User: The target is a DUF5615 domain-containing protein from Cyanobacteriota, and the binder is an antibody Fv.

Target: MSVKLYMDEHIHRAITSGLRLRGIDVLTVQEDGYKGYPDPIILDRATELRRLLFSQDQDFLIESNRRQAQNIKFAGVIFARQSIVSIGQCIHDLEIIAKLGNYEEFINQV

Starting design: VH: QVQLVQSGAEVKKPGASVKVSCKAFGYTFTDYFLHWVRQAPGQGLEWVGWILPAIGMINYAQKFQGRVTMTRDTSISTAYMELSRLRSDDTAVYYCARRSSSNLGLDIWGQGTMVTVSS VL: DIQMTQSPSSVSASVGDRVTIACRASESIGDLLNWYQQRPGKAPQLLIYAASNLQSGVPSRFSGSGSGTDFTLTINSLQPEDFATYYCQQAIDGPRTFGGGTKLEIK

In silico complex, binder last:
């Protein structure tokens, strides 16, 4: 099983590069041409692309919770607080999620 | 031989907690999602949640949110499900089941653990 | 949550019969449907994944079909060991939901 990732525009380049070196399919918001778009649009885009959204921005938790409350389907969101989770830990955990998981396991979750 | 072996039957009073264990044999415990599914006597199957043992990531069914805790000890290849504030309608057989590495089916099941909640 | 409805809730059939069990989802689940067999007093066993793929070790008399919202499990030439309850399960989202089950009685 495997799942593709969509990286929020503020995610440190080392995380993206580290995942790509490990063979993970990663697309950044910037590479997709969606830099600067509002959080709801970014989450819609992740959903359209069938990629899990990785963010360190609490605004995506707020949007995810709103969609859960309104029963709106969305791609799973993986959140890691930057002050608590190191770059290395992010790469480790995301590699495991991407290699073992499947998109459907994370739909409508944060 | 790939198998999941669960802890023995439990009898509990309402309001107590129960912790069921599930030990993996014959495969790499951290490479697979593990699900918990329960079945009340004479009833169908009900999904409780899953854990990804490699990183401890969990997903609980909404019905159990706030009462269930899924954990694991990777050093002994064992997963745990704890259910608190038990009530009589929690009486069920609780199964752990491994998700296949190549599909979304639950391909290996434990033998089940009967939890009886009675006053 | 996606509701899974199985029909019939029970069926009686003779050895050698062809039996068909239906499962309907409340919204489209693509082909992400699993079938399980549970013999009396035993844990469930995976029969079919992704609507139509036989799990390793499952006899070829079992088959699955369907997509979207309507799915069927077919047992050709029913055998005595097929006496069991059969469950469908959707796997399209995080909260996995099961059908109510279909009990197959042989006689």
């Amino acid at each position: 099983m495997s799942v593709k990732l969509y990286m929020d525009e503020h995610i440190h380049r080392a995380i993206t590069s580290g995942l790509r070196l490990r063979g993970i399919d990663v697309l950044t918001v910037q590479e997709d041409g969606y830099k600067g778009y509002p959080d709801p649009i970014i989450l819609d885009r992740a959903t359209e692309l069938r990629r899990l959204l990785f963010s360190q921005d609490q605004d995506f938790l707020i949007e995810s919770n709103r969609r859960q409350a309104q029963n709106i389907k969305f791609a799973g969101v993986i959140f890691a607080r930057q002050s608590i989770v190191s770059i290395g830990q992010c790469i480790h955990d995301l590699e495991i999620i991407a290699k073992l998981g499947n998109y459907e396991e994370f739909i409508n979750q944060v | 031989q790939v198998q999941l072996v669960q802890s023995g039957a439990e009898v509990k009073k309402p309001g107590a907690s129960v912790k069921v264990s599930c030990k993996a044999f014959g495969y790499t415990f951290t490479d697979y999602f593990l699900h918990w599914v329960r079945q009340a006597p004479g009833q169908g199957l009900e999904w409780v949640g899953w854990i990804l043992p490699a990183i401890g990531m969990i997903n609980y069914a909404q019905k159990f949110q706030g009462r269930v805790t899924m954990t694991r000890d990777t050093s002994i290849s064992t997963a745990y499900m704890e259910l608190s504030r038990l009530r009589s309608d929690d009486t069920a057989v609780y199964y752990c089941a491994r998700r296949s590495s190549s599909n979304l089916g639950l391909d290996i099941w434990g033998q089940g653990t009967m939890v009886t909640v009675s006053s | 949550d996606i509701q899974m409805t199985q029909s019939p809730s029970s069926v009686s059939a003779s050895v050698g019969d062809r039996v068909t069990i239906a499962c309907r989802a409340s919204e489209s689940i693509g082909d992400l449907l699993n079938w399980y067999q549970q013999r009396p007093g035993k844990a469930p066993q995976l029969l079919i994944y992704a609507a139509s793929n036989l799990q390793s070790g499952v006899p070829s008399r079992f088959s699955g079909s369907g997509s979207g919202t309507d799915f069927t499990l077919t047992i050709n030439s029913l055998q005595p060991e097929d006496f069991a309850t059969y469950y469908c399960q959707q796997a399209i989202d995080g909260p996995r939901t099961f059908g109510g089950g279909t009990k197959l009685e042989i006689k």

How does this design sit on the target?

Expert: Every structure here is computed, and every verdict on binding comes from a prediction, not a measurement. Numbering runs sequentially along each chain.

The heavy chain makes most of the contacts, largely on helices near the target's C-terminus. In CDR-H1, heavy F33 rests on target L100, G101 and E105. In CDR-H2, heavy W50, A54, I55 and M57 together cover target D93, I96, I97 and F106, while heavy N59 hydrogen-bonds to target Q109. In CDR-H3, heavy R99 forms a salt bridge with target E105. The light chain meets target K73, E104 and I107.

User: The first round is heavy F33H, replacing the ring that lies on target L100, G101 and E105. Is that positive, negative or null for affinity?

Expert: Most likely negative, with a large predicted loss. The variant has no reliable placement on the target. Histidine is smaller and more polar, so it probably covers this patch poorly. The start remains the working design.

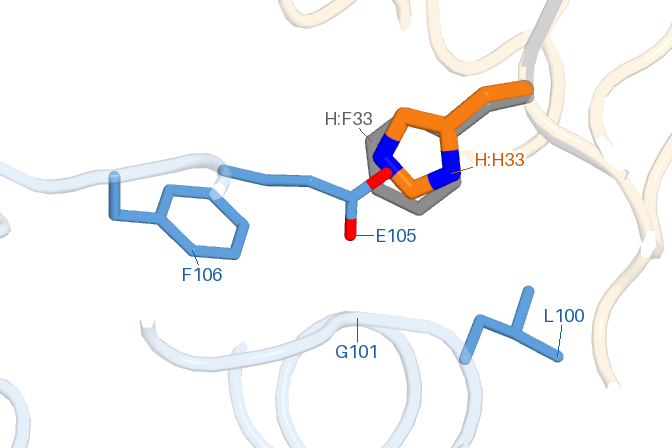
Heavy F33H laid onto the earlier pose, with the old side chain gray, the new one orange, and target L100, G101, E105 and F106 blue. Each close-up shows one of several predicted models, with close polar atoms joined by dashes; some don't hold up in repeat predictions, and the text doesn't count them.

User: Light I29, in CDR-L1, has no steady contact with the target. Is light I29G predicted to be the better binder?

Expert: Yes, predicted better, and it becomes the working design. Glycine makes no steady contact either, and light E27 loses its salt bridge to target K73. Glycine may let the loop settle differently, but the contacts don't explain the gain.

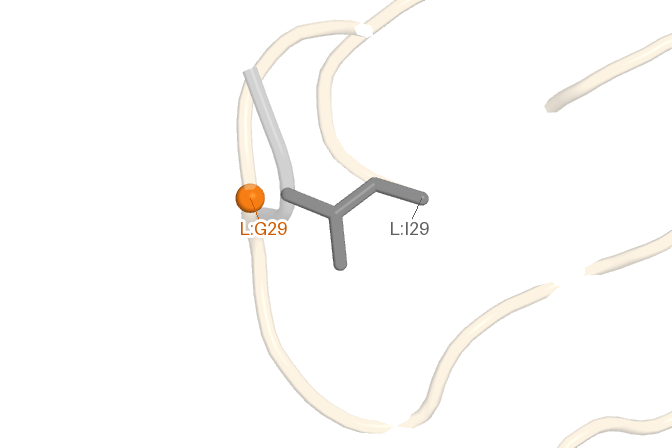
Light I29G, with no target residue near enough to draw.

User: I need a binder at least as good as the working design. Light L32, in CDR-L1, leans on target E104. Does light L32N clear that bar?

Expert: Yes, it is predicted to match it. Asparagine only grazes target E104, which suggests that close packing here matters little. With no gain, leucine stays.

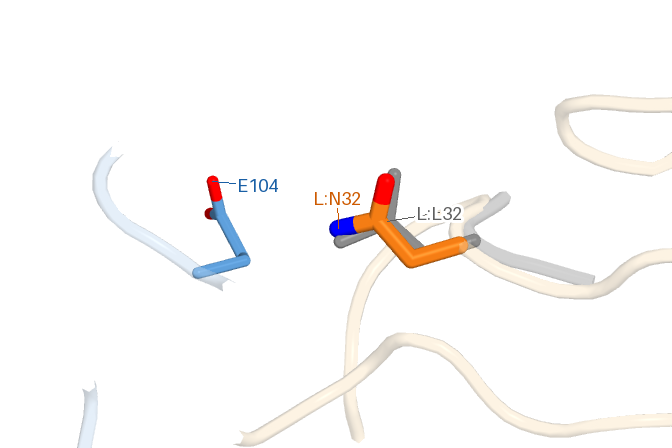
Light L32N beside target E104.

User: Light P95, in CDR-L3, just brushes target Q109. Would you rate light P95F positive, negative or null?

Expert: Null, going by the prediction. Phenylalanine finds no lasting contact, so its extra surface seems to go unused. Light I92 now rests on target E104 without evident benefit, and the working design is unchanged.

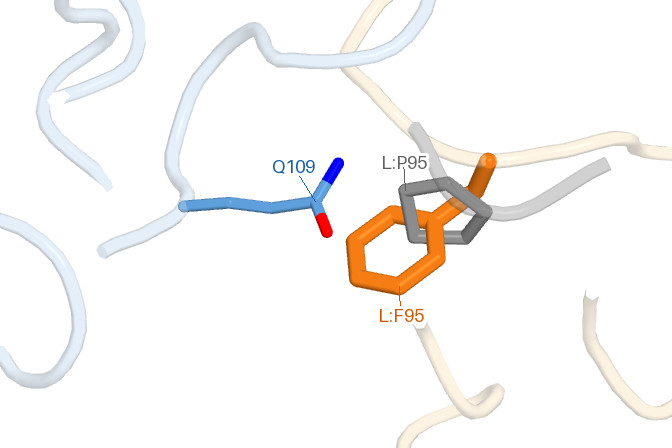
Light P95F near target Q109.

User: Heavy A54 sits against target I96. Is heavy A54V expected to bind better?

Expert: No, it is predicted to be far worse. Valine meets target D93 instead, and the binder shifts. Heavy I55 loses target I96 and I97, and heavy F33 trades target E105 for F106. New contacts, including heavy D31 on target I96 and a hydrogen bond from heavy W50 to target E105, don't compensate. The branched side chain probably needs more room than there is, so alanine stays.

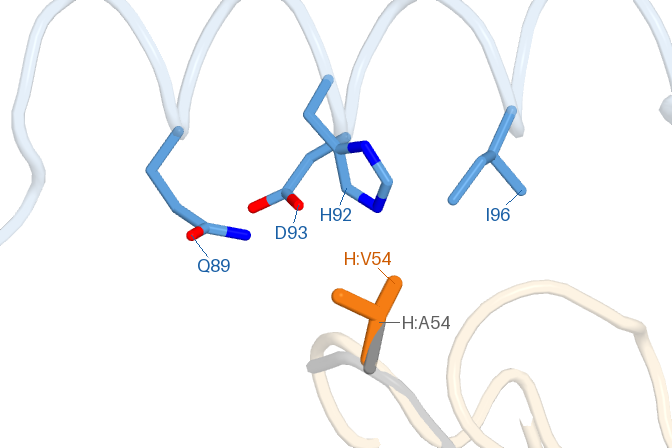
Heavy A54V with target Q89, H92, D93 and I96, the old binder laid onto the new pose.

User: Heavy M57 lies against target I97 and F106. Is heavy M57R at least as good as the working design?

Expert: Yes, it is predicted to surpass it, and the replacement is carried forward. Arginine gives up target I97, keeps F106 and hydrogen-bonds to Q109. Heavy W50 and the backbone of heavy I58 also engage target Q109, and heavy F33 reaches target F106. Arginine plausibly suits this spot because its stem can cover nonpolar surface while its tip finds a polar partner.

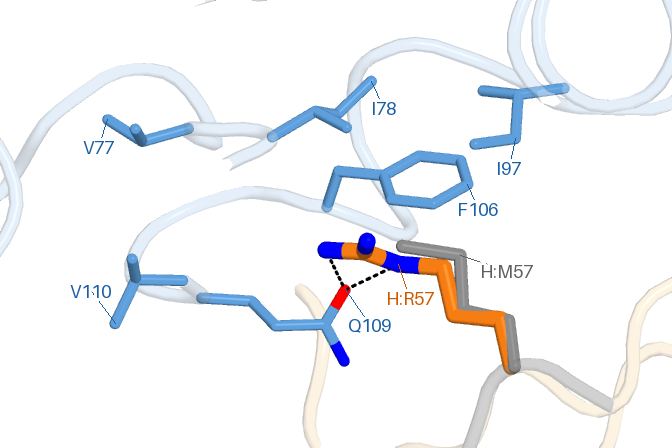
Heavy M57R among target V77, I78, I97, F106, Q109 and V110.

User: Heavy R57 now touches target F106 and hydrogen-bonds to Q109. How does heavy R57F rate for affinity?

Expert: Strongly negative in the prediction, so arginine stays. Phenylalanine nestles against target I78, I97 and F106, and light D93 and G94 gain hydrogen bonds to target N108 and I107. However, heavy W50 and I58 lose target Q109, and heavy S101 loses its backbone bond to target M1. A rigid ring with no polar tip seems a poor fit despite its hydrophobic contacts.

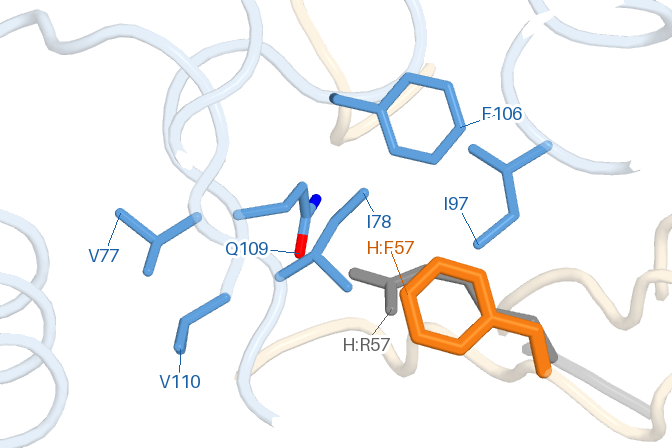
Heavy R57F among target V77, I78, I97, F106, Q109 and V110.

User: Heavy F33 currently covers target L100, G101, E105 and F106. Is heavy F33Y predicted to be the better binder?

Expert: No, predicted far worse, with no dependable bound arrangement. Tyrosine adds only a hydroxyl, so the site probably lacks either room or a partner for that polar group. Phenylalanine is kept.

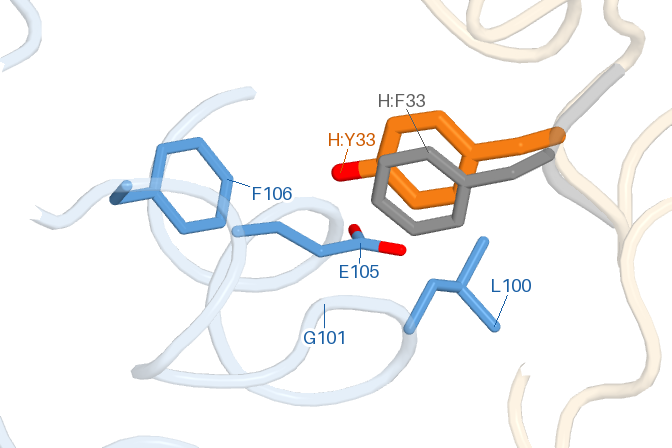
Heavy F33Y with target L100, G101, E105 and F106.

User: Does heavy F33N, replacing the same ring on the same patch, at least equal the working design?

Expert: No, it is predicted to fall far short, and its placement is again uncertain. Asparagine removes the ring and adds polarity. Together with histidine and tyrosine, it suggests that this patch needs a nonpolar side chain that fits closely. Phenylalanine stays.

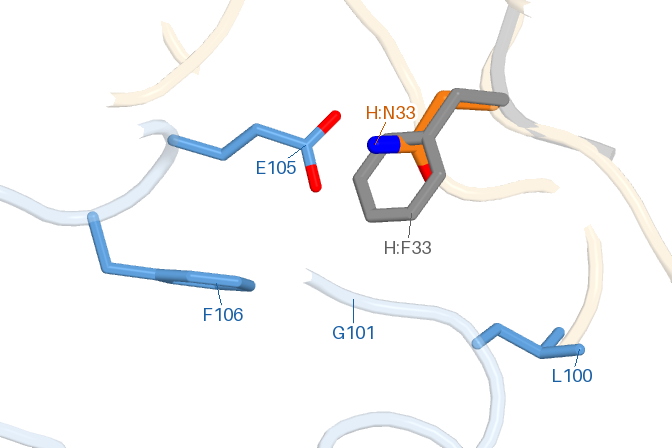
Heavy F33N laid onto the earlier pose, with target L100, G101, E105 and F106.

User: Heavy S102, in CDR-H3, only skims target M1. Is heavy S102R positive, negative or null?

Expert: Most likely null, as modelled. Arginine also just skims target M1, so its length and charge apparently find nothing useful to engage. Serine stays.

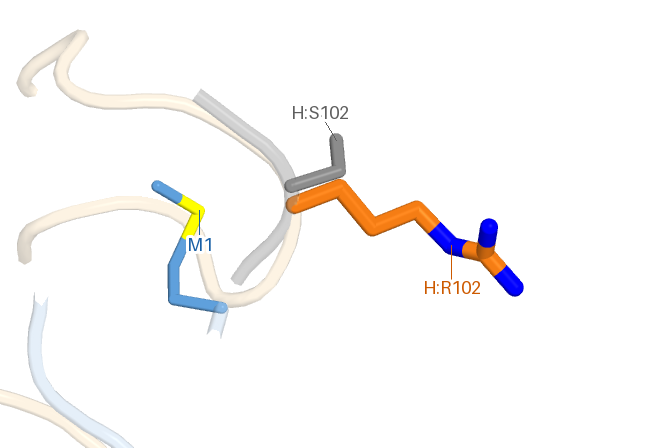
Heavy S102R near target M1.

User: Back to light L32, which rests on target E104. Is light L32W expected to bind better?

Expert: No, predicted comparable, so leucine is kept. Tryptophan reaches target M1 as well as E104, while heavy I58 loses its backbone bond to target Q109. Since asparagine, leucine and tryptophan fare alike, this position seems tolerant of both size and polarity.

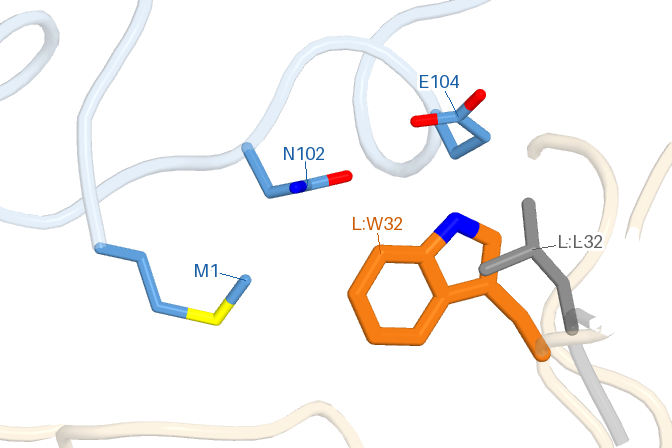
Light L32W with target M1, N102 and E104.

User: Light I92, in CDR-L3, makes glancing contact with target E104 and I107. Does light I92T meet the standard of the working design?

Expert: Yes, it matches it in the prediction, though it isn't carried forward. Threonine makes the same faint contacts, as might be expected at the rim of an interface. Light D93 comes off target I107 and heavy I58 loses its bond to target Q109, at no apparent cost.

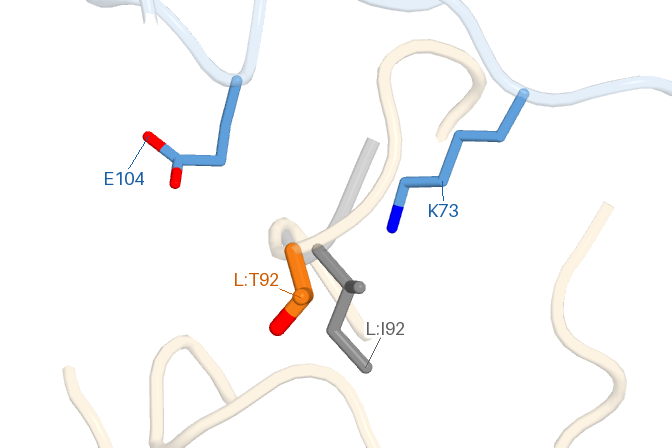
Light I92T near target K73 and E104.

User: Heavy W50 now lies across target E105, F106 and Q109. Rate heavy W50I as positive, negative or null.

Expert: Negative, by a wide predicted margin. Isoleucine scarcely reaches target E105, and the binder moves. Heavy R57 and I58 lose their hydrogen bonds to target Q109, as does heavy S101 to target M1. Tryptophan's broad ring probably supports the binding orientation in a way the smaller side chain cannot, and it stays.

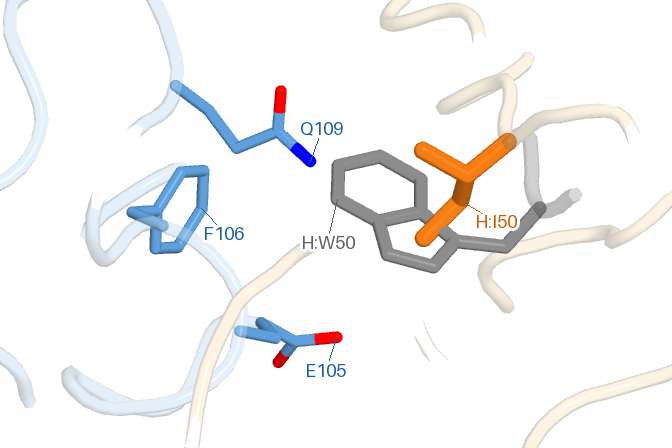
Heavy W50I with target E105, F106 and Q109.

User: Heavy I58, in CDR-H2, hydrogen-bonds to target Q109 through its backbone. Is heavy I58T predicted to be better?

Expert: No, predicted about the same, so isoleucine remains. Threonine has no stable contact, and heavy W50 and R57 also let go of target Q109. Those contacts therefore look dispensable, and are unlikely to be the whole reason heavy M57R helps.

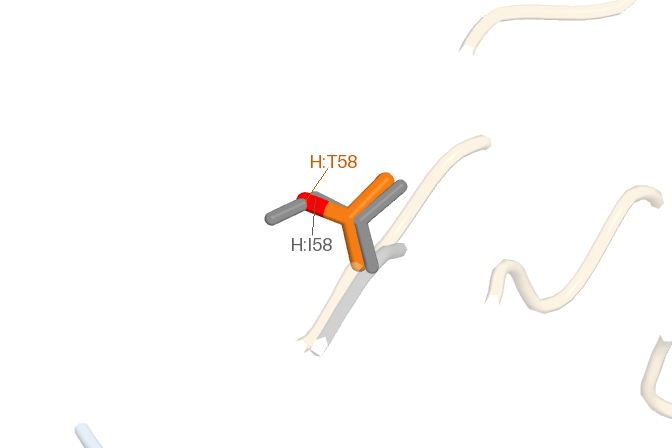
Heavy I58T, with no target residue near enough to draw.

User: Heavy R99 lies against target E105, forms a salt bridge with it, and hydrogen-bonds to the backbone of target L100. Is heavy R99Y at least as good as the working design?

Expert: No, it is predicted to fall far below it, and no trustworthy pose emerges. Tyrosine has no positive charge to pair with the glutamate and probably cannot reproduce the backbone bond. Arginine stays.

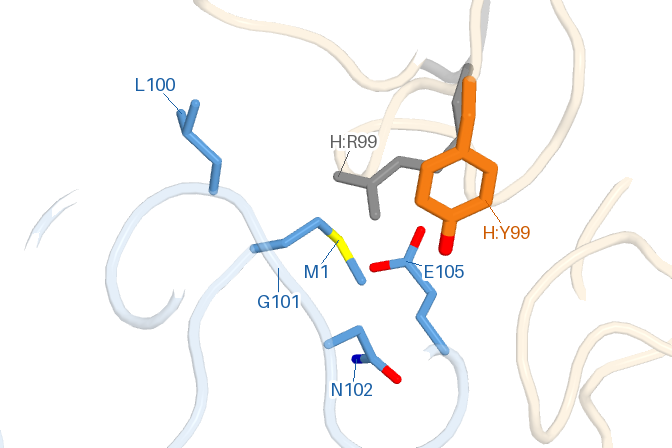
Heavy R99Y laid onto the earlier pose, with target M1, L100, G101, N102 and E105.

User: In the working design, light P95 has no consistent target contact. Is light P95Q positive, negative or null for affinity?

Expert: Positive, according to the prediction, and it joins the working design. Glutamine has no consistent contact either, and heavy W50, R57 and I58 lose their links to target Q109. The contacts don't account for the gain. An indirect effect on the loop is possible, but simply removing proline seems insufficient, since phenylalanine brings no benefit in an earlier round.

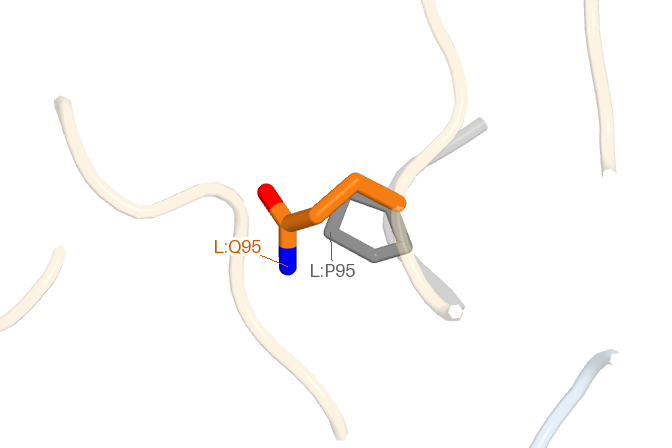
Light P95Q, with no target residue near enough to draw.

User: Heavy R57 now hydrogen-bonds to the backbone of target V77 and still rests on target F106. In this setting, is heavy R57F predicted to be the better binder?

Expert: No, again predicted far worse, so arginine stays. Phenylalanine touches target I78 and I97 but leaves F106, and its ring cannot make the hydrogen bond. In both settings, a flexible side chain with a polar tip appears to fit better.

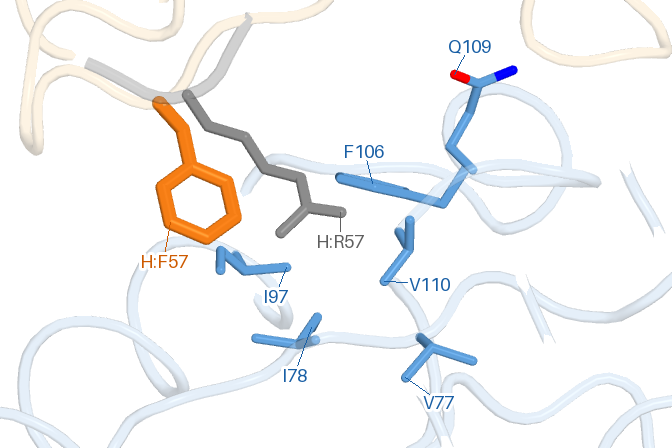
Heavy R57F with target V77, I78, I97, F106, Q109 and V110 around it.

User: Which design comes out best overall?

Expert: The one carrying heavy M57R, light I29G and light P95Q. It is predicted to bind far better than the start, and its interface is modelled with confidence.

Final design: VH: QVQLVQSGAEVKKPGASVKVSCKAFGYTFTDYFLHWVRQAPGQGLEWVGWILPAIGRINYAQKFQGRVTMTRDTSISTAYMELSRLRSDDTAVYYCARRSSSNLGLDIWGQGTMVTVSS VL: DIQMTQSPSSVSASVGDRVTIACRASESGGDLLNWYQQRPGKAPQLLIYAASNLQSGVPSRFSGSGSGTDFTLTINSLQPEDFATYYCQQAIDGQRTFGGGTKLEIK

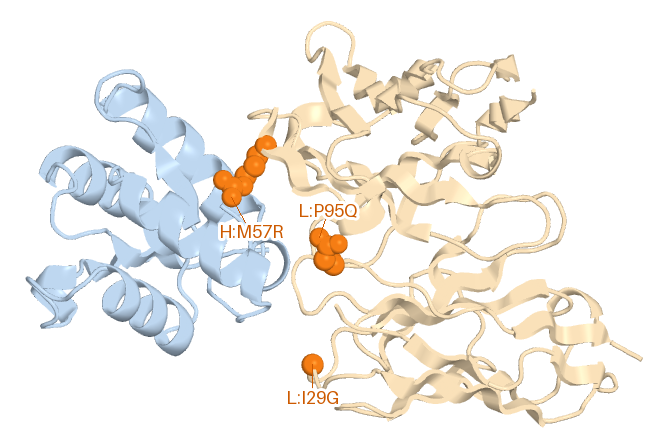
The whole final complex, with the target pale blue, the binder pale orange and the side chains that differ from the start as orange spheres.

User: What does this target want from a binder?

Expert: The predictions favor an interface carried by the heavy chain. They favor phenylalanine at heavy 33 over target L100, G101, E105 and F106, and tryptophan at heavy 50 against target F106. A small alanine at heavy 54 suits target I96, beside heavy I55 on the same helix. Arginine is preferred at heavy 99, to pair with target E105 and the L100 backbone, and at heavy 57, to cover target F106 while reaching a polar partner.

The light chain looks more permissive. Glycine at light 29 and glutamine at light 95 are favored without steady target contact, while the replacements tried at light 32 and 92, like those at heavy 58 and 102, change little.

The predictions argue against more polar side chains at heavy 33, a smaller one at heavy 50, added bulk at heavy 54, and an aromatic ring in place of either arginine.